# Mutations in a minibinder against bacterial dihydrodipicolinate synthase

The target is a bacterial dihydrodipicolinate synthase.

Target sequence: MNVEGVILPVTTPYDASSGEIAPVHFRDNLRAWRGTGVHGFVVAGSTGESPLLDEHEIVQLVEWARDVVGPEQVLIAGTGAESTRATIRATRAVAEAGADAVLVRAPAYYRPRMDGETLRVHFEALADASPIPIILYNIPQFVPVEIAPGLLAEVGSHPNIAGIKDSSGDLKVLGALLDAAPAGCRVLVGSGALLYAALETGAAGGIIAMGCIAPRQSVEVYEGFRAGAVGKAGAVQGKITPLHTKIVRDLGVAGVKYALDALGYFGGEPRPPLRPLDDRGRTRVREELAGAGLLSGEDRG

Starting binder sequence: NKVFEKLFEEFEETFEKLEENIEEFEEAVDDGDEEEAEKKAKYIIVYIWLLPNLIRMMERAVEWELEKAQ

Predicted complex (target, then binder):
Amino acid sequence: MNVEGVILPVTTPYDASSGEIAPVHFRDNLRAWRGTGVHGFVVAGSTGESPLLDEHEIVQLVEWARDVVGPEQVLIAGTGAESTRATIRATRAVAEAGADAVLVRAPAYYRPRMDGETLRVHFEALADASPIPIILYNIPQFVPVEIAPGLLAEVGSHPNIAGIKDSSGDLKVLGALLDAAPAGCRVLVGSGALLYAALETGAAGGIIAMGCIAPRQSVEVYEGFRAGAVGKAGAVQGKITPLHTKIVRDLGVAGVKYALDALGYFGGEPRPPLRPLDDRGRTRVREELAGAGLLSGEDRG
Amino acid sequence: NKVFEKLFEEFEETFEKLEENIEEFEEAVDDGDEEEAEKKAKYIIVYIWLLPNLIRMMERAVEWELEKAQ
Repeated sequence: MNVEGVILPVTTPYDASSGEIAPVHFRDNLRAWRGTGVHGFVVAGSTGESPLLDEHEIVQLVEWARDVVGPEQVLIAGTGAESTRATIRATRAVAEAGADAVLVRAPAYYRPRMDGETLRVHFEALADASPIPIILYNIPQFVPVEIAPGLLAEVGSHPNIAGIKDSSGDLKVLGALLDAAPAGCRVLVGSGALLYAALETGAAGGIIAMGCIAPRQSVEVYEGFRAGAVGKAGAVQGKITPLHTKIVRDLGVAGVKYALDALGYFGGEPRPPLRPLDDRGRTRVREELAGAGLLSGEDRG
Repeated sequence: NKVFEKLFEEFEETFEKLEENIEEFEEAVDDGDEEEAEKKAKYIIVYIWLLPNLIRMMERAVEWELEKAQ
């Protein structure tokens, strides 16, 4: 599998009265995103609130997404769990539901025991047992267990490990992963602020929450880079970078979901224990959307 | 058509890798290299699982194209 381009880690909408996942809103959001030129989707990633979902809910999200997402766009599911057994079971379940690949974080609860050998054994066991390709997920801000370049060099030659998403936000870390990645193992950036710079460094693309807010612009950065239109691609990156830094990073899932509401998608509130955005946060989001040219100015109406 | 063609190329490449790993498994057995033989047997099984999934994806691509044509 060649995982590349702009891939959206989509949000999970809930019905306000029942608290259950809202499938009509979820499918409507995907219909809107699928027409923007993006190359694929991750359901139940970090932005999709994976840790707050039951396994059967993740399977349902895959089933609903499969109905809407065509074969031109990769469908990835987040299945990382705290045991090798649970990770394998979730991965097999989403594969049966129609996922094309899985995105898998390291286990973190037993952090002091998650050394390189333990992680190697874990990821190899998963890769041996999975009916679909695996993308490793390095996100030290949420999962304080690093997937180091040396580990990637060891496991990345496995035929069922397709790549790694690096959300560290650090080009030196990304570069080290690129240097360590075996042939066929793709490196994807997880920070939208770094999309253009990551492409220049050799990344295959990005799995970026900023793309949920600015899908066409994110695709424009990617395609502009590939076409050699570096000045234009860099300018678009500069314009949308605050969507990552001021919304995704600073306000989290609640900020992304509110931005989607403001843009005419459906965001809604995150599932507890995450809290909804306050009024100051909502104002901040609208300011950043306007600054990126994504809203009609108040001068216009 | 373009999605089907890319999937078919991936199928061919995966099939070639399966054949290569079968040969390497046989060599490892002949050499008495038990660790390498076990590793290649696992990879053979992985490739065996990947091929049916690629076929399903190709079927999906054909069906999707027919729906677009109507």

All structures and outcomes described here are computed predictions, and none comes from a laboratory measurement.

## Helix 2 and the loops around target P133 and P159

Round 1 introduces L50R and A61P in the binder's helix 2. L50 grazes target P131, I132, P133 and N160, while A61 rests against target P71. If these mutations are made, the binder is predicted to bind worse than its parent, the best design so far. The variant cannot be placed reliably on the target. Proline may distort the helix, and arginine brings charge to a largely nonpolar patch, but their effects cannot be separated.

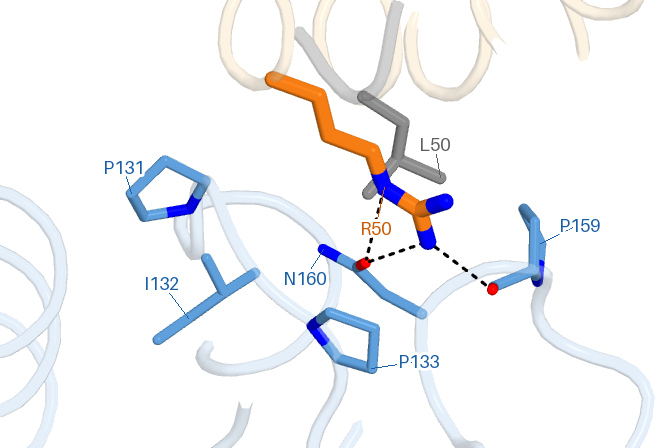
Binder mutation L50R beside target P131, I132, P133, P159 and N160, with the old side chain in gray, the new one in orange and target residues in blue. In every panel, a dashed line is a polar contact in that particular model; the discussion ignores those that don't recur across predictions.

Round 2 pairs E10D in helix 1 with L50Q. Binder E10 forms a hydrogen bond to the backbone of target M1, and L50 lightly touches the P131 loop and N160. In this variant, predicted binding is about as strong as in the parent, which is retained. The shorter D10 has no persistent contact, and Q50 only brushes target P159 and N160. Neither original side chain appears essential at this stage.

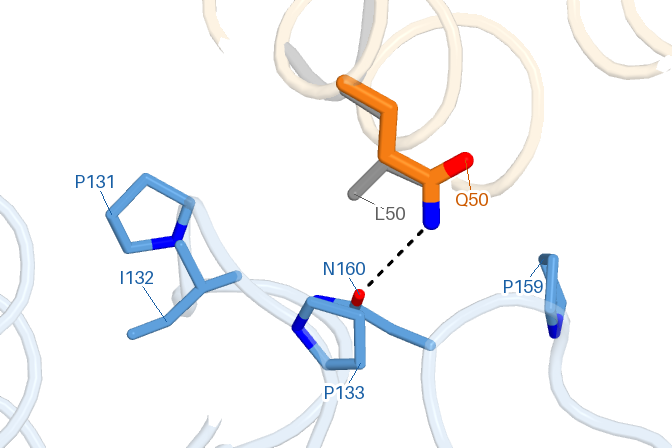
Binder mutation L50Q with target P131, I132, P133, P159 and N160.

Round 3 combines V46A and N53L. Binder V46 lies against target D128, H158, P159 and N160, whereas N53 makes only glancing contact with target P131 and I132. Swapping in the pair is expected to give a stronger binder, and the variant becomes the parent. A46 contacts only P159, and L53 settles onto I132 and P133. Binder L50 now meets target P159, M57 reaches target M1 and E10 bonds to the backbone of target N2, although W64 loses target V69. A smaller residue at 46 may let the helix seat differently, while leucine suits the nonpolar loop better than asparagine.

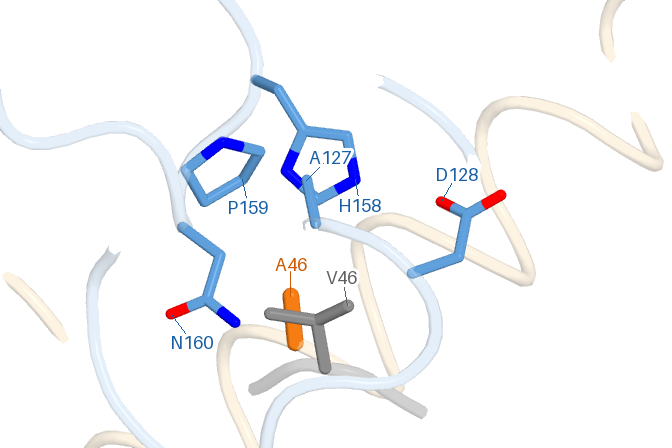
Binder mutation V46A with target A127, D128, H158, P159 and N160.

## Aromatic contacts and the surface near target D100 and P71

Round 4 tests W49E and R60G. Binder W49 covers target S130 and P131. R60 forms a salt bridge with target D100 and lies against target R66, despite their like charges. The pair seems to diminish predicted affinity sharply and is discarded. No dependable binding mode emerges. Losing a broad aromatic surface, losing the salt bridge or loosening the helix with glycine could each contribute.

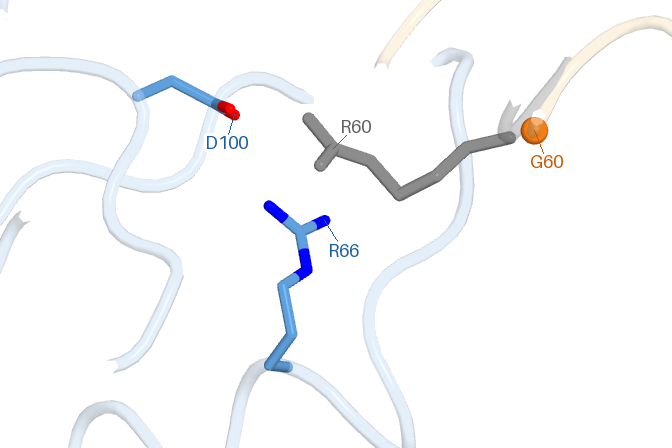
Binder mutation R60G near target R66 and D100, with the variant laid onto the earlier design's pose.

Round 5 makes Y43L and R60D. Binder Y43 rests on target H158 and P159, and R60 pairs with target D100. If both are replaced, the binder is predicted to bind far worse, so the parent stands. The position of the variant on the target is uncertain. Aspartate would put a negative charge near D100, and leucine lacks the flat ring that suits histidine and proline. Rounds 4 and 5 both remove R60, which suggests that it matters, although neither isolates it.

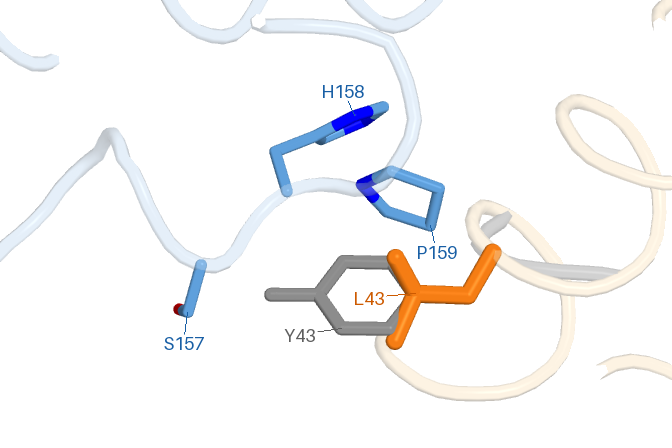
Binder mutation Y43L near target S157, H158 and P159, with the variant laid onto the earlier design's pose.

Round 6 introduces A61V and W64H. Binder A61 touches target P71, and W64 spans target G70 and P71. In this variant, the modelled association is stronger than in the parent, and both mutations are carried forward. V61 skims P71 and E72, while H64 keeps the P71 contact. In helix 1, binder N1 gains a hydrogen bond to target E72, and K6 gains a salt bridge with target E4 while approaching the like-charged target R226. Binder V3 loses P71, and E10 loses its bond to the backbone of target M1. The benefit may come from this adjustment of helix 1 more than from the new side chains themselves.

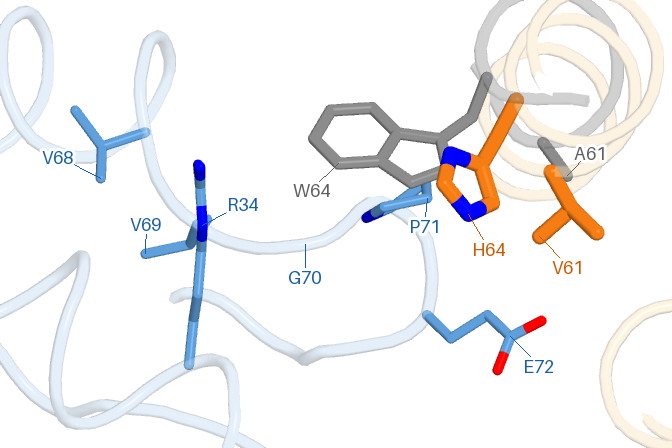
Binder mutations W64H and A61V with target R34, V68, V69, G70, P71 and E72.

## The target's N terminus and the P133 patch

Round 7 combines E10D and L53M. Binder E10 lies against target M1 and N2 and hydrogen-bonds to N2, including its backbone, while L53 contacts target P133. Swapping in these residues is predicted to leave a much weaker binder, and the parent is kept. D10 retains only a hydrogen bond to N2, and M53 touches I132 and P133. Binder V61 sits more firmly on target P71 and K6 moves away from target R226, but N1 loses target E72 and K42 no longer rests against target D128. E10D was tolerated in round 2, so either the reach of glutamate matters more in this parent or the flexible methionine is responsible.

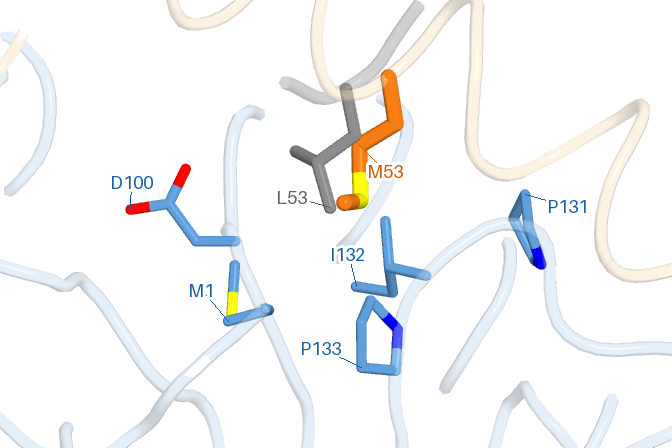
Binder mutation L53M with target M1, D100, P131, I132 and P133.

Round 8 tests L50T and H64Y. Binder L50 now bridges target P133 and P159, and H64 sits on target P71. Together the mutations seem to reduce predicted affinity greatly, and they are not adopted. The prediction yields no well-defined complex. Threonine is shorter and less favorable in a helix than leucine and may fail to span the prolines, though the tyrosine could equally be the cause.

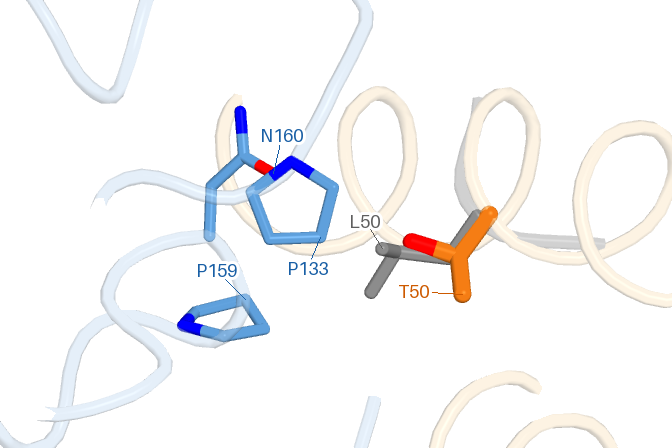
Binder mutation L50T with target P133, P159 and N160.

## The periphery and the proline contacts

Round 9 makes K2P near the start of helix 1 and E59K in helix 2. Neither original residue has a lasting contact with the target. If both mutations are made, the binder is expected to bind better, and this variant becomes the parent. The new residues also stay clear of the target, so contacts do not explain the gain. Proline is generally well tolerated in the first turn of a helix, and an effect on the binder's own fold is possible.

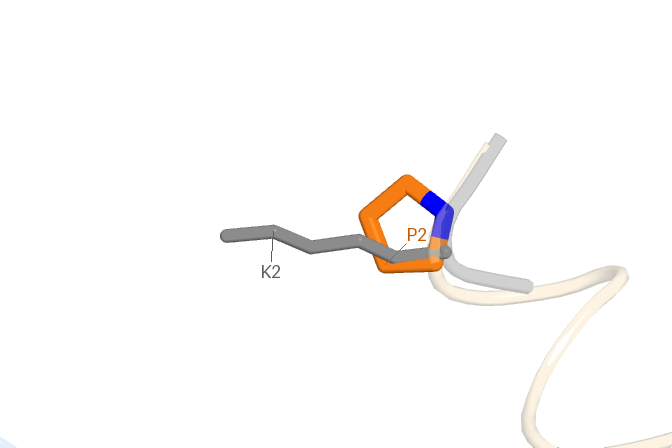
Binder mutation K2P, with no target residue close enough to be drawn.

Round 10 pairs Y47F with H64Y. Binder Y47 lies on target P159, and H64 on target P71. In this variant, predicted binding is far weaker than in the parent, which remains in place. No trustworthy arrangement of the two chains is found. H64Y is shared with round 8 and is therefore suspect, although bulk alone is an unlikely reason because earlier designs accommodate tryptophan there. Loss of the Y47 hydroxyl may also contribute.

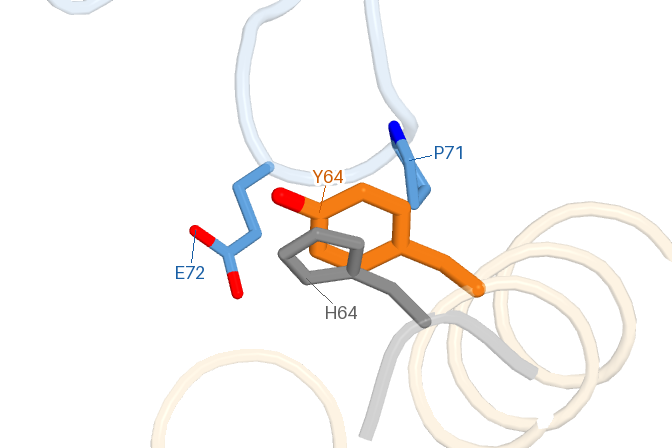
Binder mutation H64Y with target P71 and E72.

Round 11 introduces L50M and L53A. Binder L50 contacts target P133 and P159, and L53 contacts target D100 and P133. Swapping in the pair is expected to weaken binding severely, and it is set aside. The variant has no clear placement on the target. Alanine would remove much of the nonpolar cover over P133, and methionine may not reproduce the fit of the branched leucine beside it.

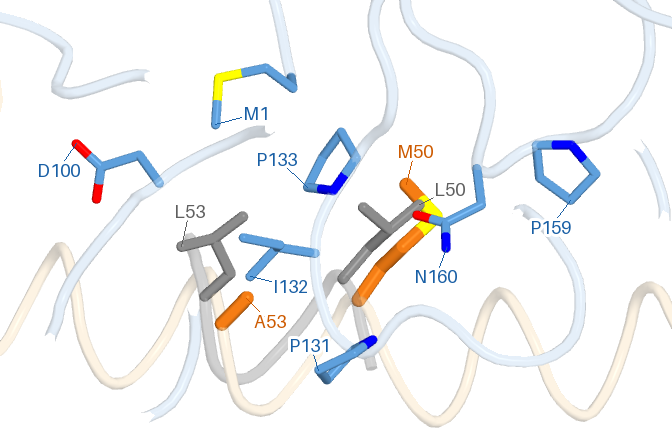
Binder mutations L50M and L53A with target M1, D100, P131, I132, P133, P159 and N160.

Round 12 combines E10Y and Y47L. Binder E10 lies against target M1 and N2 and hydrogen-bonds to the backbone of both, while Y47 rests on target P159. These mutations seem to lower predicted affinity substantially, and the parent is unchanged. How the variant would dock is unresolved. Tyrosine lacks the carboxylate that suits the target's N-terminal backbone, and leucine removes a ring from P159, so either change is a plausible cause.

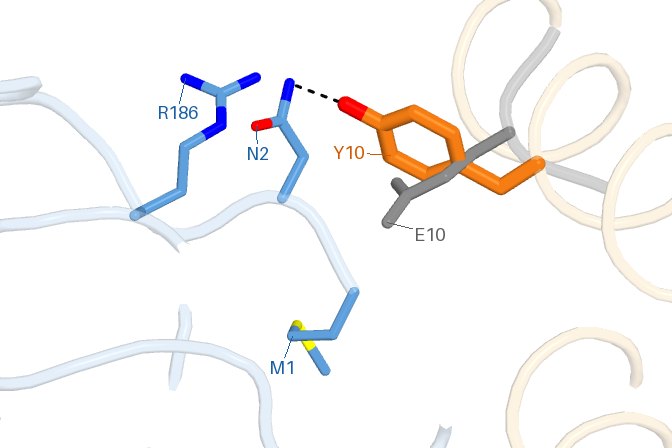
Binder mutation E10Y with target M1, N2 and R186.

## Helix 2 and the edge around target D128

Round 13 tests P52Q and K68Q, both in helix 2 and neither at a position in sustained contact with the target. If these mutations are made, the binder is predicted to bind better, and the variant takes over as parent. Neither glutamine engages the target, but binder W49 extends its contact across target D128, A129 and S130. Binder N1 loses its hydrogen bond to target E72, and E65 moves away from that same like-charged residue. Removing a mid-helix proline may regularize the helix and present W49 better, though a contribution from K68Q cannot be excluded.

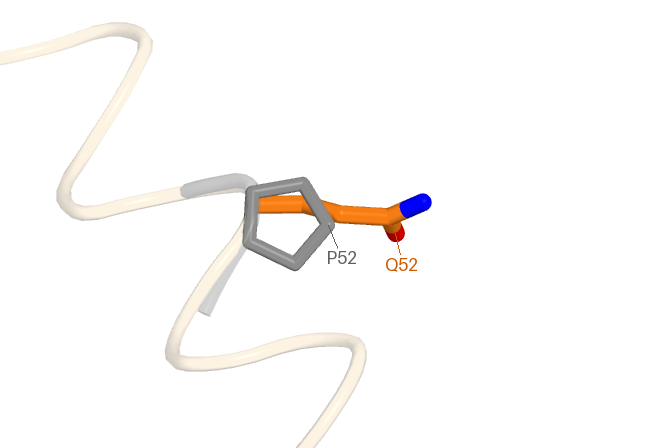
Binder mutation P52Q, with no target residue close enough to be drawn.

Round 14 makes K42G and A46S. Binder K42 lies against target D128 and forms a salt bridge with it, and A46 touches target P159. In this variant, the computed association is weaker than in the parent, and the mutations are dropped. G42 makes no stable contact, whereas S46 still meets P159. The lost salt bridge is the most evident explanation, although both new residues also favor a helix less than those they replace.

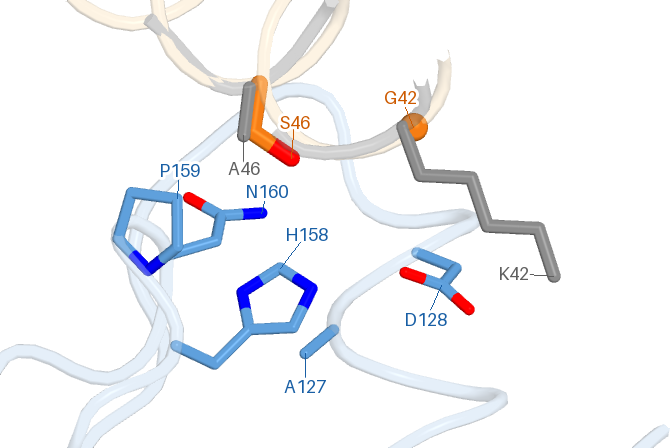
Binder mutations A46S and K42G with target A127, D128, H158, P159 and N160.

## The resulting interface

The best design overall comes from round 13 and carries K2P, V46A, P52Q, N53L, E59K, A61V, W64H and K68Q. It is predicted to bind far better than the starting design, and its interface is modelled with confidence.

Final binder sequence: NPVFEKLFEEFEETFEKLEENIEEFEEAVDDGDEEEAEKKAKYIIAYIWLLQLLIRMMKRVVEHELEQAQ

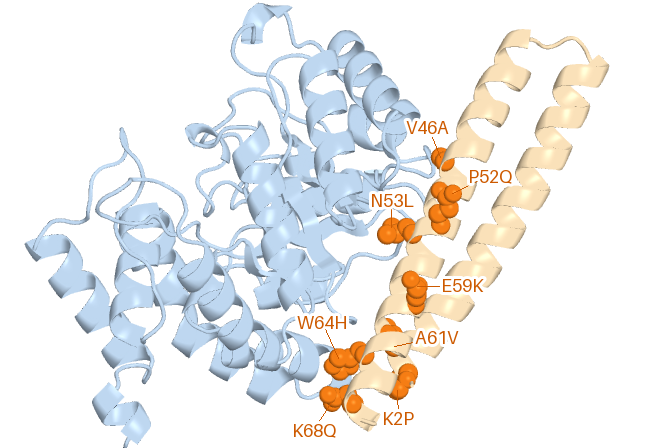
The whole final complex, with the target in pale blue, the binder in pale orange and side chains that differ from the start as orange spheres.

The predictions favor a helix that lays aromatic and aliphatic side chains over the target's loop prolines. Binder Y43, Y47 and a small A46 surround target P159, W49 covers target D128 to P131, and leucines at 50 and 53 share target P133. Binder V61 and H64 meet target P71. Around these contacts, the favored designs pair binder R60 with target D100, K42 with target D128 and K6 with target E4, and keep a glutamate at 10 for the target's N-terminal backbone.

Because mutations come in pairs, the evidence on any one position is provisional. The predictions disfavor variants that remove R60 or K42, replace the rings at 43, 47 or 49, shrink L53 or put tyrosine at 64. They also lean against proline within helix 2, and they suggest that positions away from the target can improve a design, perhaps by shaping the helices that carry its contacts.